The starting design is a 63-residue minibinder set against a DNAase from Photobacterium; the target sequence may represent just one domain of the enzyme.

Target: MSEITFHVVRAGTPDIHSHLSRLAEAFVSVHDGDADYSDMLDGIHSGEVSVYHLTGDGVDLTLAGEIVDDAYFIWAVCGRGLRPAIAELSRRVSELGLSALTCGTGKPSAARLYRQALGAVTTHTDEHTNGQQTTWHRLEVVHG

Starting binder: MEEELEFDELEELLSFWSELTEEQREELKRIAAEQYGLVVDEDGELYIYEPSGSSEREARRRR

The two are predicted to dock like this:
């Protein structure tokens, strides 16, 4: 049984800057990365996007996410222990009455990771005007 | 035939990190990065940094 702690990272605390810097690395060299990072920051500022630091049991991971419709959309994730962290997040998301975790990626390697490591399914693909694609992924959470 | 490692196989091999040669460690780092977009740290642990924001997210924010 894993013991993973969710620490809420609040916008007004000194430690938010290190977590935001950590997450910013995820947007480097990503198509429209600066705009996406800016949108995430707007959501954090408005309170729509929550930031958590997950620690314990080999996990040290910063995660930013947002409730969208019936699912928890993961804006960005950075750190170690992805698989146990997502298992714990799924449990908590289920306790909130949400149906799934969702995310999108333009990277085939990340899509492979989500499918193989997390069991997420590809739900649709968007093609952008530059010919690049974003695949969207959904991991249903178990209620019980 | 291209040889690929399934994710569970990659994790199992990384669990032997302290026993691997430098050549073996470099090969696992390459596989993790190329097949899964992951970084292997100094302790053989997998590190992720993945954004989900995209132009599609911007469209959903209403213009």
């Amino acid at each position: 049984m894993s013991e993973i702690t969710f620490h809420v990272v609040r916008a007004g605390t000194p430690d938010i800057h290190s977590h935001l810097s950590r997450l910013a690395e995820a947007f480097v060299s990503v198509h429209d990365g600066d705009a996406d990072y800016s949108d995430m920051l707007d959501g954090i500022h408005s309170g729509e996007v929550s930031v958590y630091h997950l620690t314990g049991d080999g996990v040290d991971l910063t995660l930013a996410g947002e409730i969208v419709d019936d699912a928890y959309f993961i804006w960005a994730v950075c750190g170690r222990g992805l698989r146990p962290a997502i298992a714990e997040l799924s449990r908590r998301v289920s306790e909130l009455g949400l149906s799934a975790l969702t995310c999108g990626t333009g990277k085939p390697s990340a899509a492979r990771l989500y499918r193989q490591a997390l069991g997420a399914v590809t739900t649709h693909t968007d093609e952008h005007t530059n010919g690049q694609q974003t695949t969207w992924h959904r991991l249903e959470v178990v209620h019980g | 035939m291209e040889e690929e490692l399934e994710f569970d196989e990659l994790e199992e091999l990384l669990s032997f990190w302290s026993e691997l040669t430098e050549e073996q460690r470099e090969e696992l780092k390459r596989i993790a990065a190329e097949q899964y977009g992951l970084v292997v740290d100094e302790d053989g642990e997998l590190y992720i940094y993945e954004p989900s924001g995209s132009s599609e997210r911007e469209a959903r924010r209403r213009r």

The binder's second strand pairs with the target's backbone at Trp75, Val77 and Gly79. On one side, binder Phe7 and Tyr36 rest against the target helix bearing Arg112, Leu113 and Gln116, while binder Asp8 and Glu11 form salt bridges with target Arg83. On the other, the binder's third helix approaches target Trp75 and Trp136.

All structures and binding changes here are computed predictions, not experimental observations. Each variant mutates the baseline, the best binder so far.

## Variant 1: position 51

Pro51Ser greatly improves predicted binding. In the binder's pairing strand, proline lies against target Ala26, Phe27 and Val30. Serine gives up Val30, keeps the other two, reaches Ala76 and forms a hydrogen bond to the backbone of Ala26. Binder Tyr49 and Ser52 also gain contact with target Glu25 and Gly104, respectively. The new bond probably helps, as may relief from proline's rigid ring, which suits strands poorly. This variant becomes the baseline.

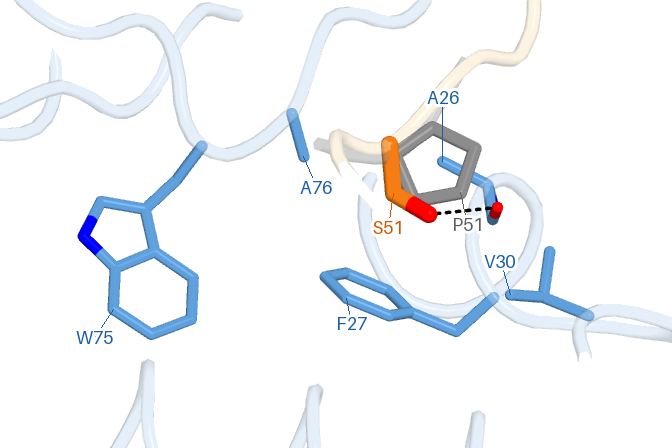
Pro51Ser beside target Ala26, Phe27, Val30 and Ala76, with the old side chain gray, the new one orange and target residues blue. Here and below, any dashes link polar atoms that lie close in one sampled model; the text goes by what most predictions agree on, which may be fewer bonds.

## Variant 2: positions 7, 48 and 56

The combination of Phe7Leu, Ile48Leu and Glu56Arg scores below the baseline. In the first helix, Leu7 keeps target Arg83 and Ala117 but loses Leu113 and Gln116, and binder Tyr36 loses some of its hold on target Arg112 and Gln116. The gains include Leu48 touching target Leu113 and Arg56 pairing with target Asp39. The loosened grip on the target helix may outweigh them, though no mutation is isolated.

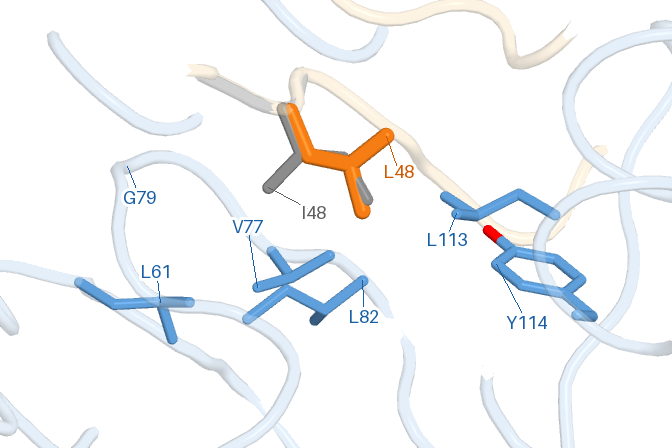
Ile48Leu among target Val77, Leu82 and Leu113.

## Variant 3: positions 6, 48 and 54

With Glu6Asp, Ile48Val and Ser54Phe, predicted binding is essentially unchanged. Valine, branched like isoleucine, preserves the strand's contacts with target Val77, Gly79 and Leu82. The shorter Asp6 loses a hydrogen bond to target Gln116, while Phe54 trades one to target Asp36 for packing against Trp136. These changes may be minor or may cancel, and the baseline stays.

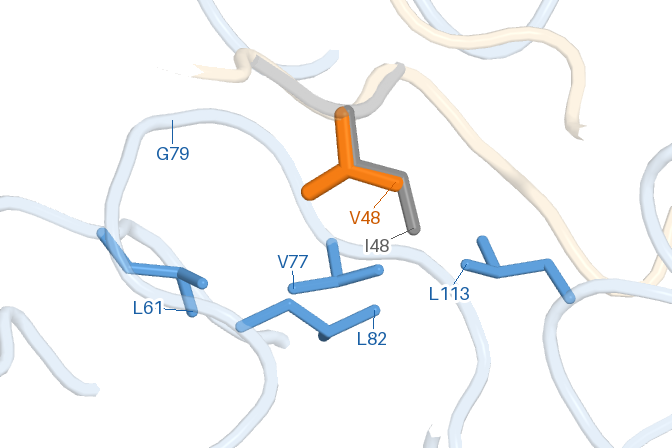
Ile48Val with target Val77, Gly79 and Leu82.

## Variant 4: position 48

Ile48Trp alone is strongly disfavored by the calculation. Tryptophan keeps isoleucine's contacts and also reaches target Leu61, Ile86 and Leu113, while binder Glu50 stops packing against target Lys107. The added hydrophobic contact does not explain the result. Possibly the large ring crowds the pocket and strains the paired strands.

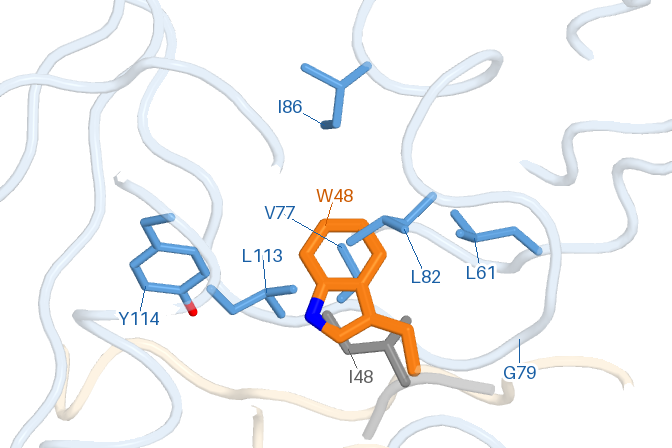
Ile48Trp among target Leu61, Val77, Leu82, Ile86 and Leu113.

## Variant 5: position 48

Ile48Gln reduces predicted binding. Glutamine still touches target Val77 and Leu82, keeps the backbone pairing and adds a hydrogen bond to target Tyr114, while binder Phe7 loses packing against target Gln116. Burying an amide among nonpolar side chains probably costs more than that bond repays.

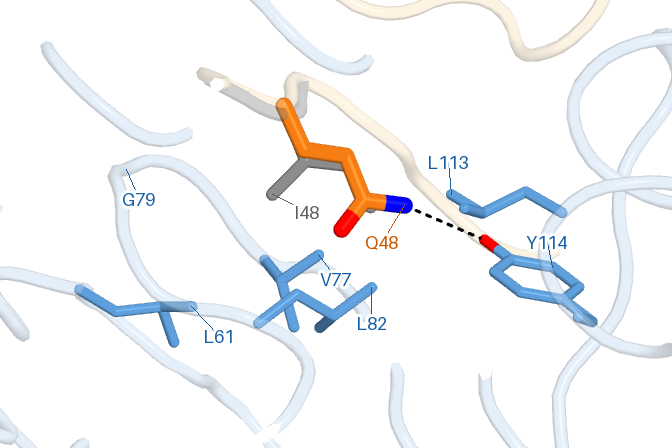
Ile48Gln with target Val77, Leu82 and Tyr114.

## Variant 6: positions 7, 47 and 59

Together, Phe7Tyr, Tyr47Glu and Ala59Leu are superior by the score. Tyr7 retains phenylalanine's contacts with target Arg83, Leu113, Gln116 and Ala117. Glu47 lies against target Gly79 and Arg80, as tyrosine did, and neither residue at binder position 59 touches the target consistently. The contacts therefore leave the gain unexplained, although an acid near Arg80 is chemically reasonable. All three mutations are carried forward.

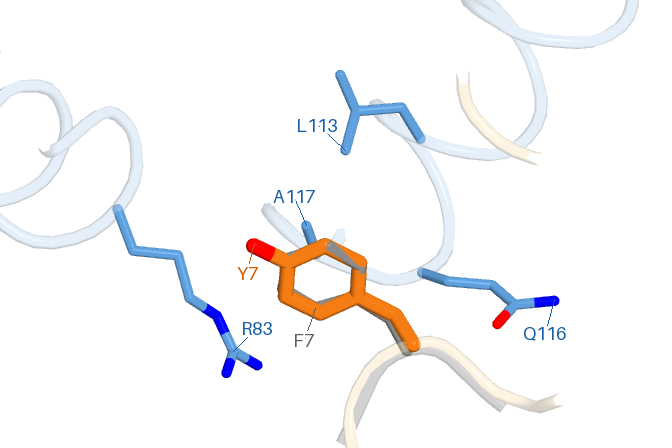
Phe7Tyr against target Arg83, Leu113, Gln116 and Ala117.

## Variant 7: positions 37, 55 and 56

The predicted effect of Gly37Ala, Ser55Ala and Glu56Ala is positive. Ala37, in a binder loop, rests on target Ser109 and Ala110, where glycine only grazed Ser109. In the third helix, Ala55 adds target Phe73 and Gly104 to serine's contact with Trp136, and Ala56 meets Phe73 and Trp75, where glutamate had no stable partner. Binder Arg57 gains a salt bridge with target Asp36. Small, helix-favoring side chains plausibly let the helix settle onto this aromatic surface. The set becomes the new baseline.

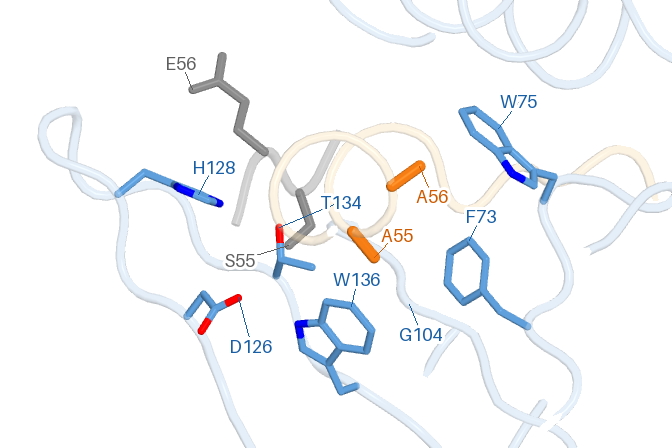
Ser55Ala and Glu56Ala near target Phe73, Trp75, Gly104 and Trp136.

## Variant 8: positions 7, 36 and 48

A variant carrying Tyr7Phe, Tyr36Arg and Ile48Phe scores far below the baseline. Its placement on the target is too uncertain to read new contacts. Phe7 served in earlier baselines, so suspicion falls on the others: Arg36 replaces a tyrosine bonded to target Arg112 and Gln116 with a potentially repulsive charge, and Phe48 may crowd the pocket, as proposed for tryptophan.

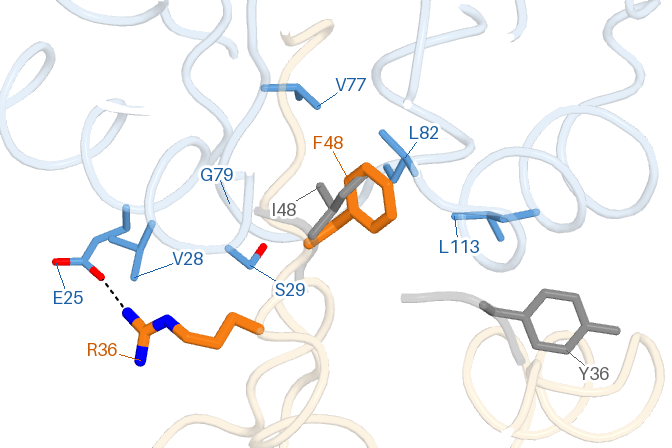
Ile48Phe and Tyr36Arg, with target residues including Val77, Leu82 and Leu113.

## Variant 9: positions 37, 47 and 56

Ala37Gly, Glu47Tyr and Ala56Glu restore three starting residues, and predicted binding is reduced. Gly37 gives up packing against target Ser109 and Ala110, and Glu56 loses Phe73 and Trp75. Tyr47 touches the same target residues as glutamate. This supports the value of the two alanines without separating their contributions from that of Glu47.

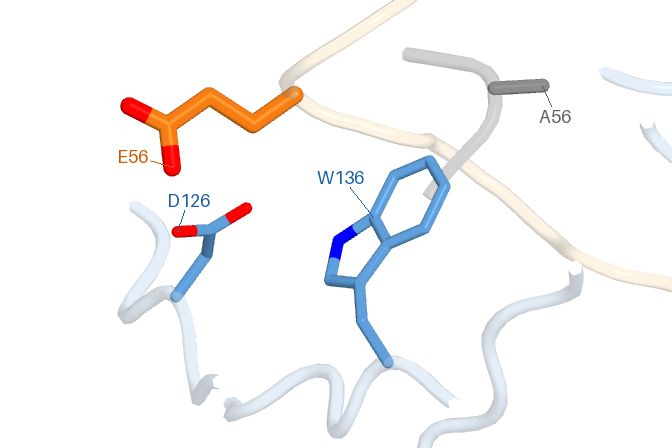
Ala56Glu near target Asp126 and Trp136, with the old binder superimposed on the new pose.

## Variant 10: positions 35, 36 and 48

The calculation strongly disfavors Gln35Leu, Tyr36Lys and Ile48Leu together. No reliable binding arrangement emerges. Gln35 only brushed the target, and Leu48 kept its strand contacts in variant 2. As in variant 8, a positive residue replaces the binder tyrosine beside target Arg112, making that exchange a likely, though unproven, cause.

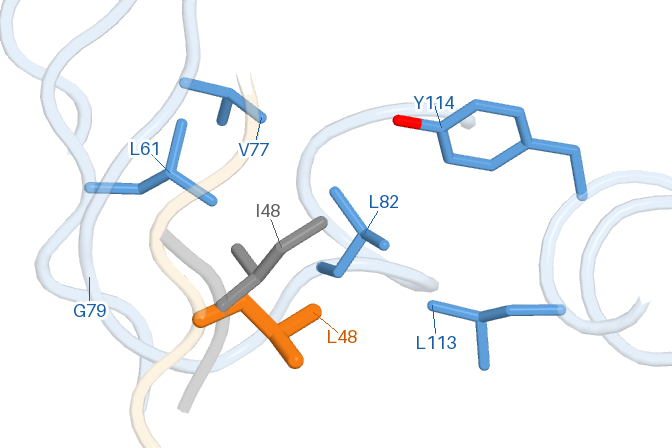
Ile48Leu with target Leu61, Val77, Leu82 and Leu113.

## Variant 11: position 62

Arg62Tyr leaves predicted binding about level with the baseline. The arginine, late in the third helix, forms a salt bridge with target Asp126, whereas tyrosine finds no lasting partner. That bridge apparently contributes little, perhaps because water competes for both charges. Arg62 is retained.

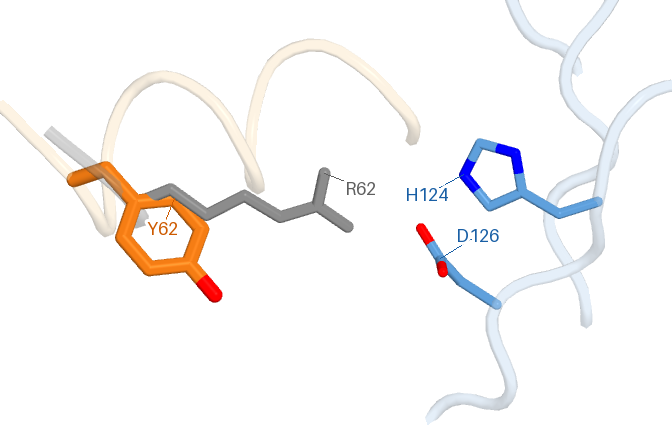
Arg62Tyr near target His124 and Asp126.

## Variant 12: positions 7, 59 and 63

Tyr7Ile with Leu59Ile and Arg63Ile is inferior by the score. Like leucine before it, Ile7 loses target Leu113 and Gln116. Ile59 keeps the contacts that Leu59 makes in this baseline, with target Val68, Phe73 and Trp136. The terminal Ile63 loses a salt bridge to target Glu66, which binder Arg60 takes up. The pattern suggests that position 7 needs an aromatic ring to span its site.

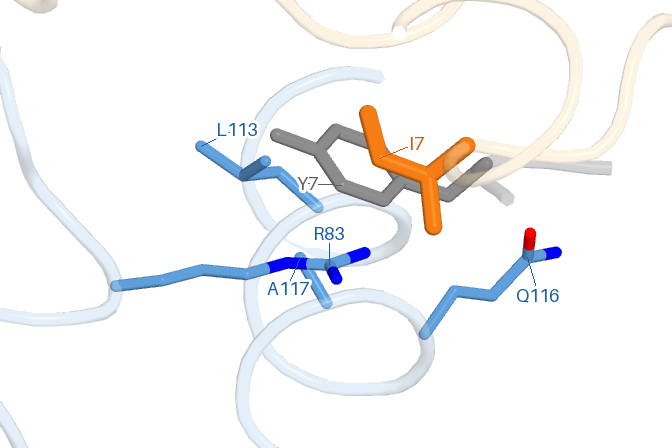
Tyr7Ile beside target Arg83, Leu113, Gln116 and Ala117.

## Variant 13: positions 5, 33 and 50

Leu5Ile, Ala33Lys and Glu50Tyr sharply reduce predicted binding. Binder positions 5 and 33 hardly meet the target before or after. Tyr50 keeps the backbone pairing with target Val77, but exchanges glutamate's salt bridge with Lys107 for packing against Tyr114. Binder Ser52 and Leu59 lose target Gly104 and Trp136, respectively. The lost charge pair and added bulk at position 50 are the likeliest explanation.

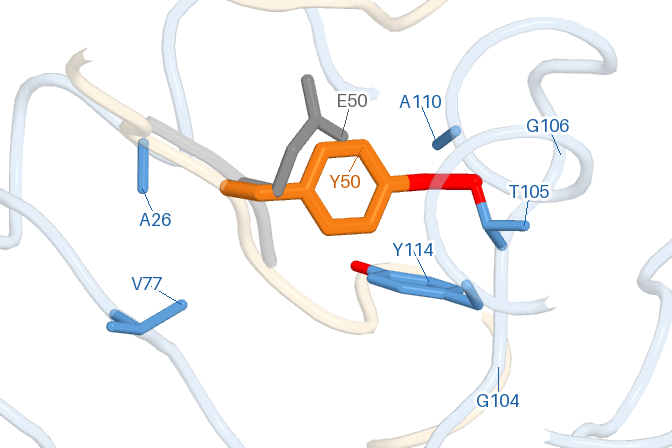
Glu50Tyr with target Val77, Ala110 and Tyr114.

## Variant 14: positions 6, 8 and 57

For Glu6Val, Asp8Thr and Arg57Pro, the predicted effect is strongly negative. Position 6 remains marginal, but Thr8 loses the salt bridge to target Arg83. Pro57 loses arginine's bridge to target Asp36 and its hydrogen bond to the backbone of target His31. Proline may also distort the third helix, since binder Ala55 and Leu59 each lose an aromatic partner.

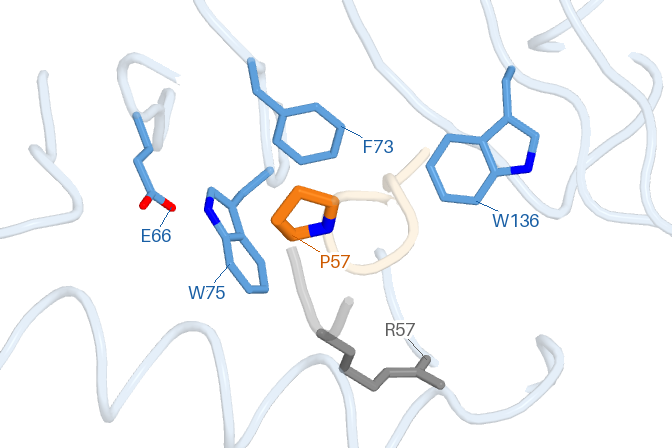
Arg57Pro near target Phe73, Trp75 and Trp136, with the old binder overlaid on the new pose.

## Variant 15: positions 7, 34 and 36

Tyr7Arg, Glu34Gln and Tyr36Trp together score far below the baseline. Arg7 replaces broad packing with a positive charge close to target Arg83, and binder Asp8 loses its bridge to that residue. Trp36 still lies on target Arg112, Leu113 and Gln116, but without tyrosine's hydrogen bonds. Position 34 stays peripheral. Repulsion and lost bonds may both contribute.

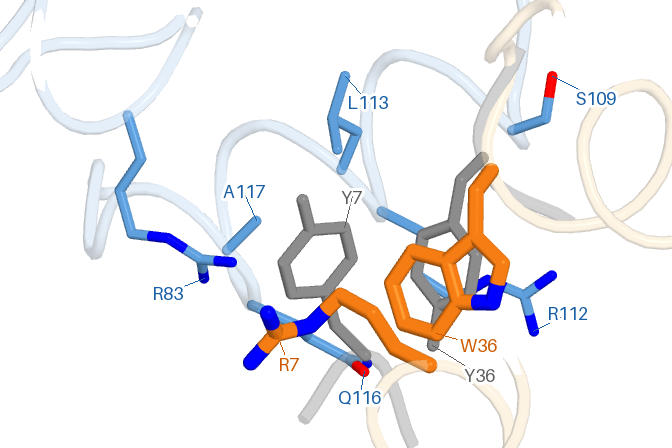
Tyr36Trp and Tyr7Arg with target Arg83, Arg112, Leu113 and Gln116.

## Variant 16: positions 4, 47 and 63

Predicted binding is practically unchanged by Glu4Ala, Glu47Leu and Arg63Gln. Ala4 and Gln63 give up salt bridges to target Arg112 and Glu66, respectively, while Leu47 keeps target Arg80 but loses Gly79. Charge pairs near the binder's ends again seem dispensable, and position 47 appears not to require an acid. The baseline stands.

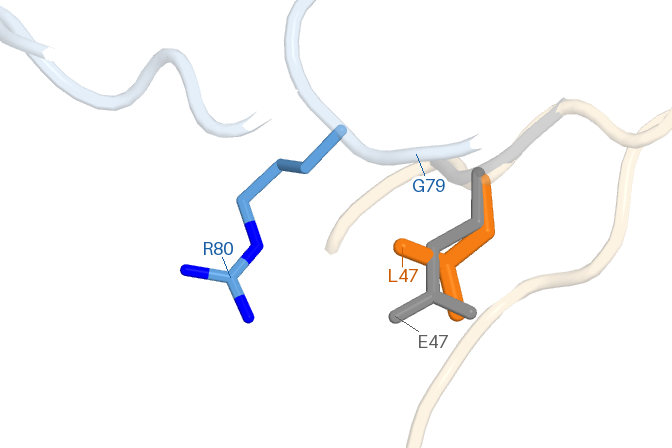
Glu47Leu beside target Gly79 and Arg80.

## What the target asks of a binder

The best design is variant 7, which carries Phe7Tyr, Gly37Ala, Tyr47Glu, Pro51Ser, Ser55Ala, Glu56Ala and Ala59Leu. Its predicted binding is greatly improved over the start, and its interface is modelled with confidence.

Final binder: MEEELEYDELEELLSFWSELTEEQREELKRIAAEQYALVVDEDGELEIYESSGSAARELRRRR

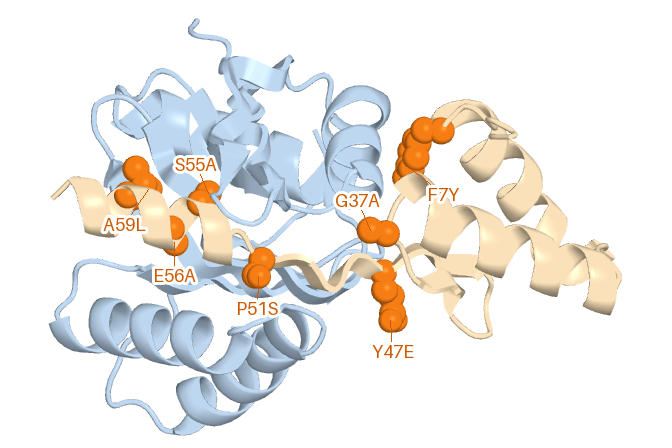
The final complex, with the target pale blue, the binder pale orange and side chains that differ from the start as orange spheres.

The predictions favor a binder strand paired with target Trp75, Val77 and Gly79. It does best with a modest, branched hydrophobic residue at position 48, serine at 51 to bond with the backbone of target Ala26, and probably glutamate at 50 for target Lys107.

Evidence for the flanks comes from combined mutations and is less certain. Against the target helix around Leu113, the predictions favor an aromatic ring at binder position 7, tyrosine at 36 and alanine at 37, with an acid at 8 for target Arg83. Over target Phe73, Trp75 and Trp136, they favor an unbroken helix with alanines at 55 and 56 and a hydrophobic residue at 59, plus arginine at 57 for target Asp36.

They disfavor bulky or polar side chains at binder position 48, positive charges at 7 and 36, and proline at 51 or within the third helix. Salt bridges near the binder's ends appear to matter little, and added contacts seem to help only when the side chain suits its site in size and polarity.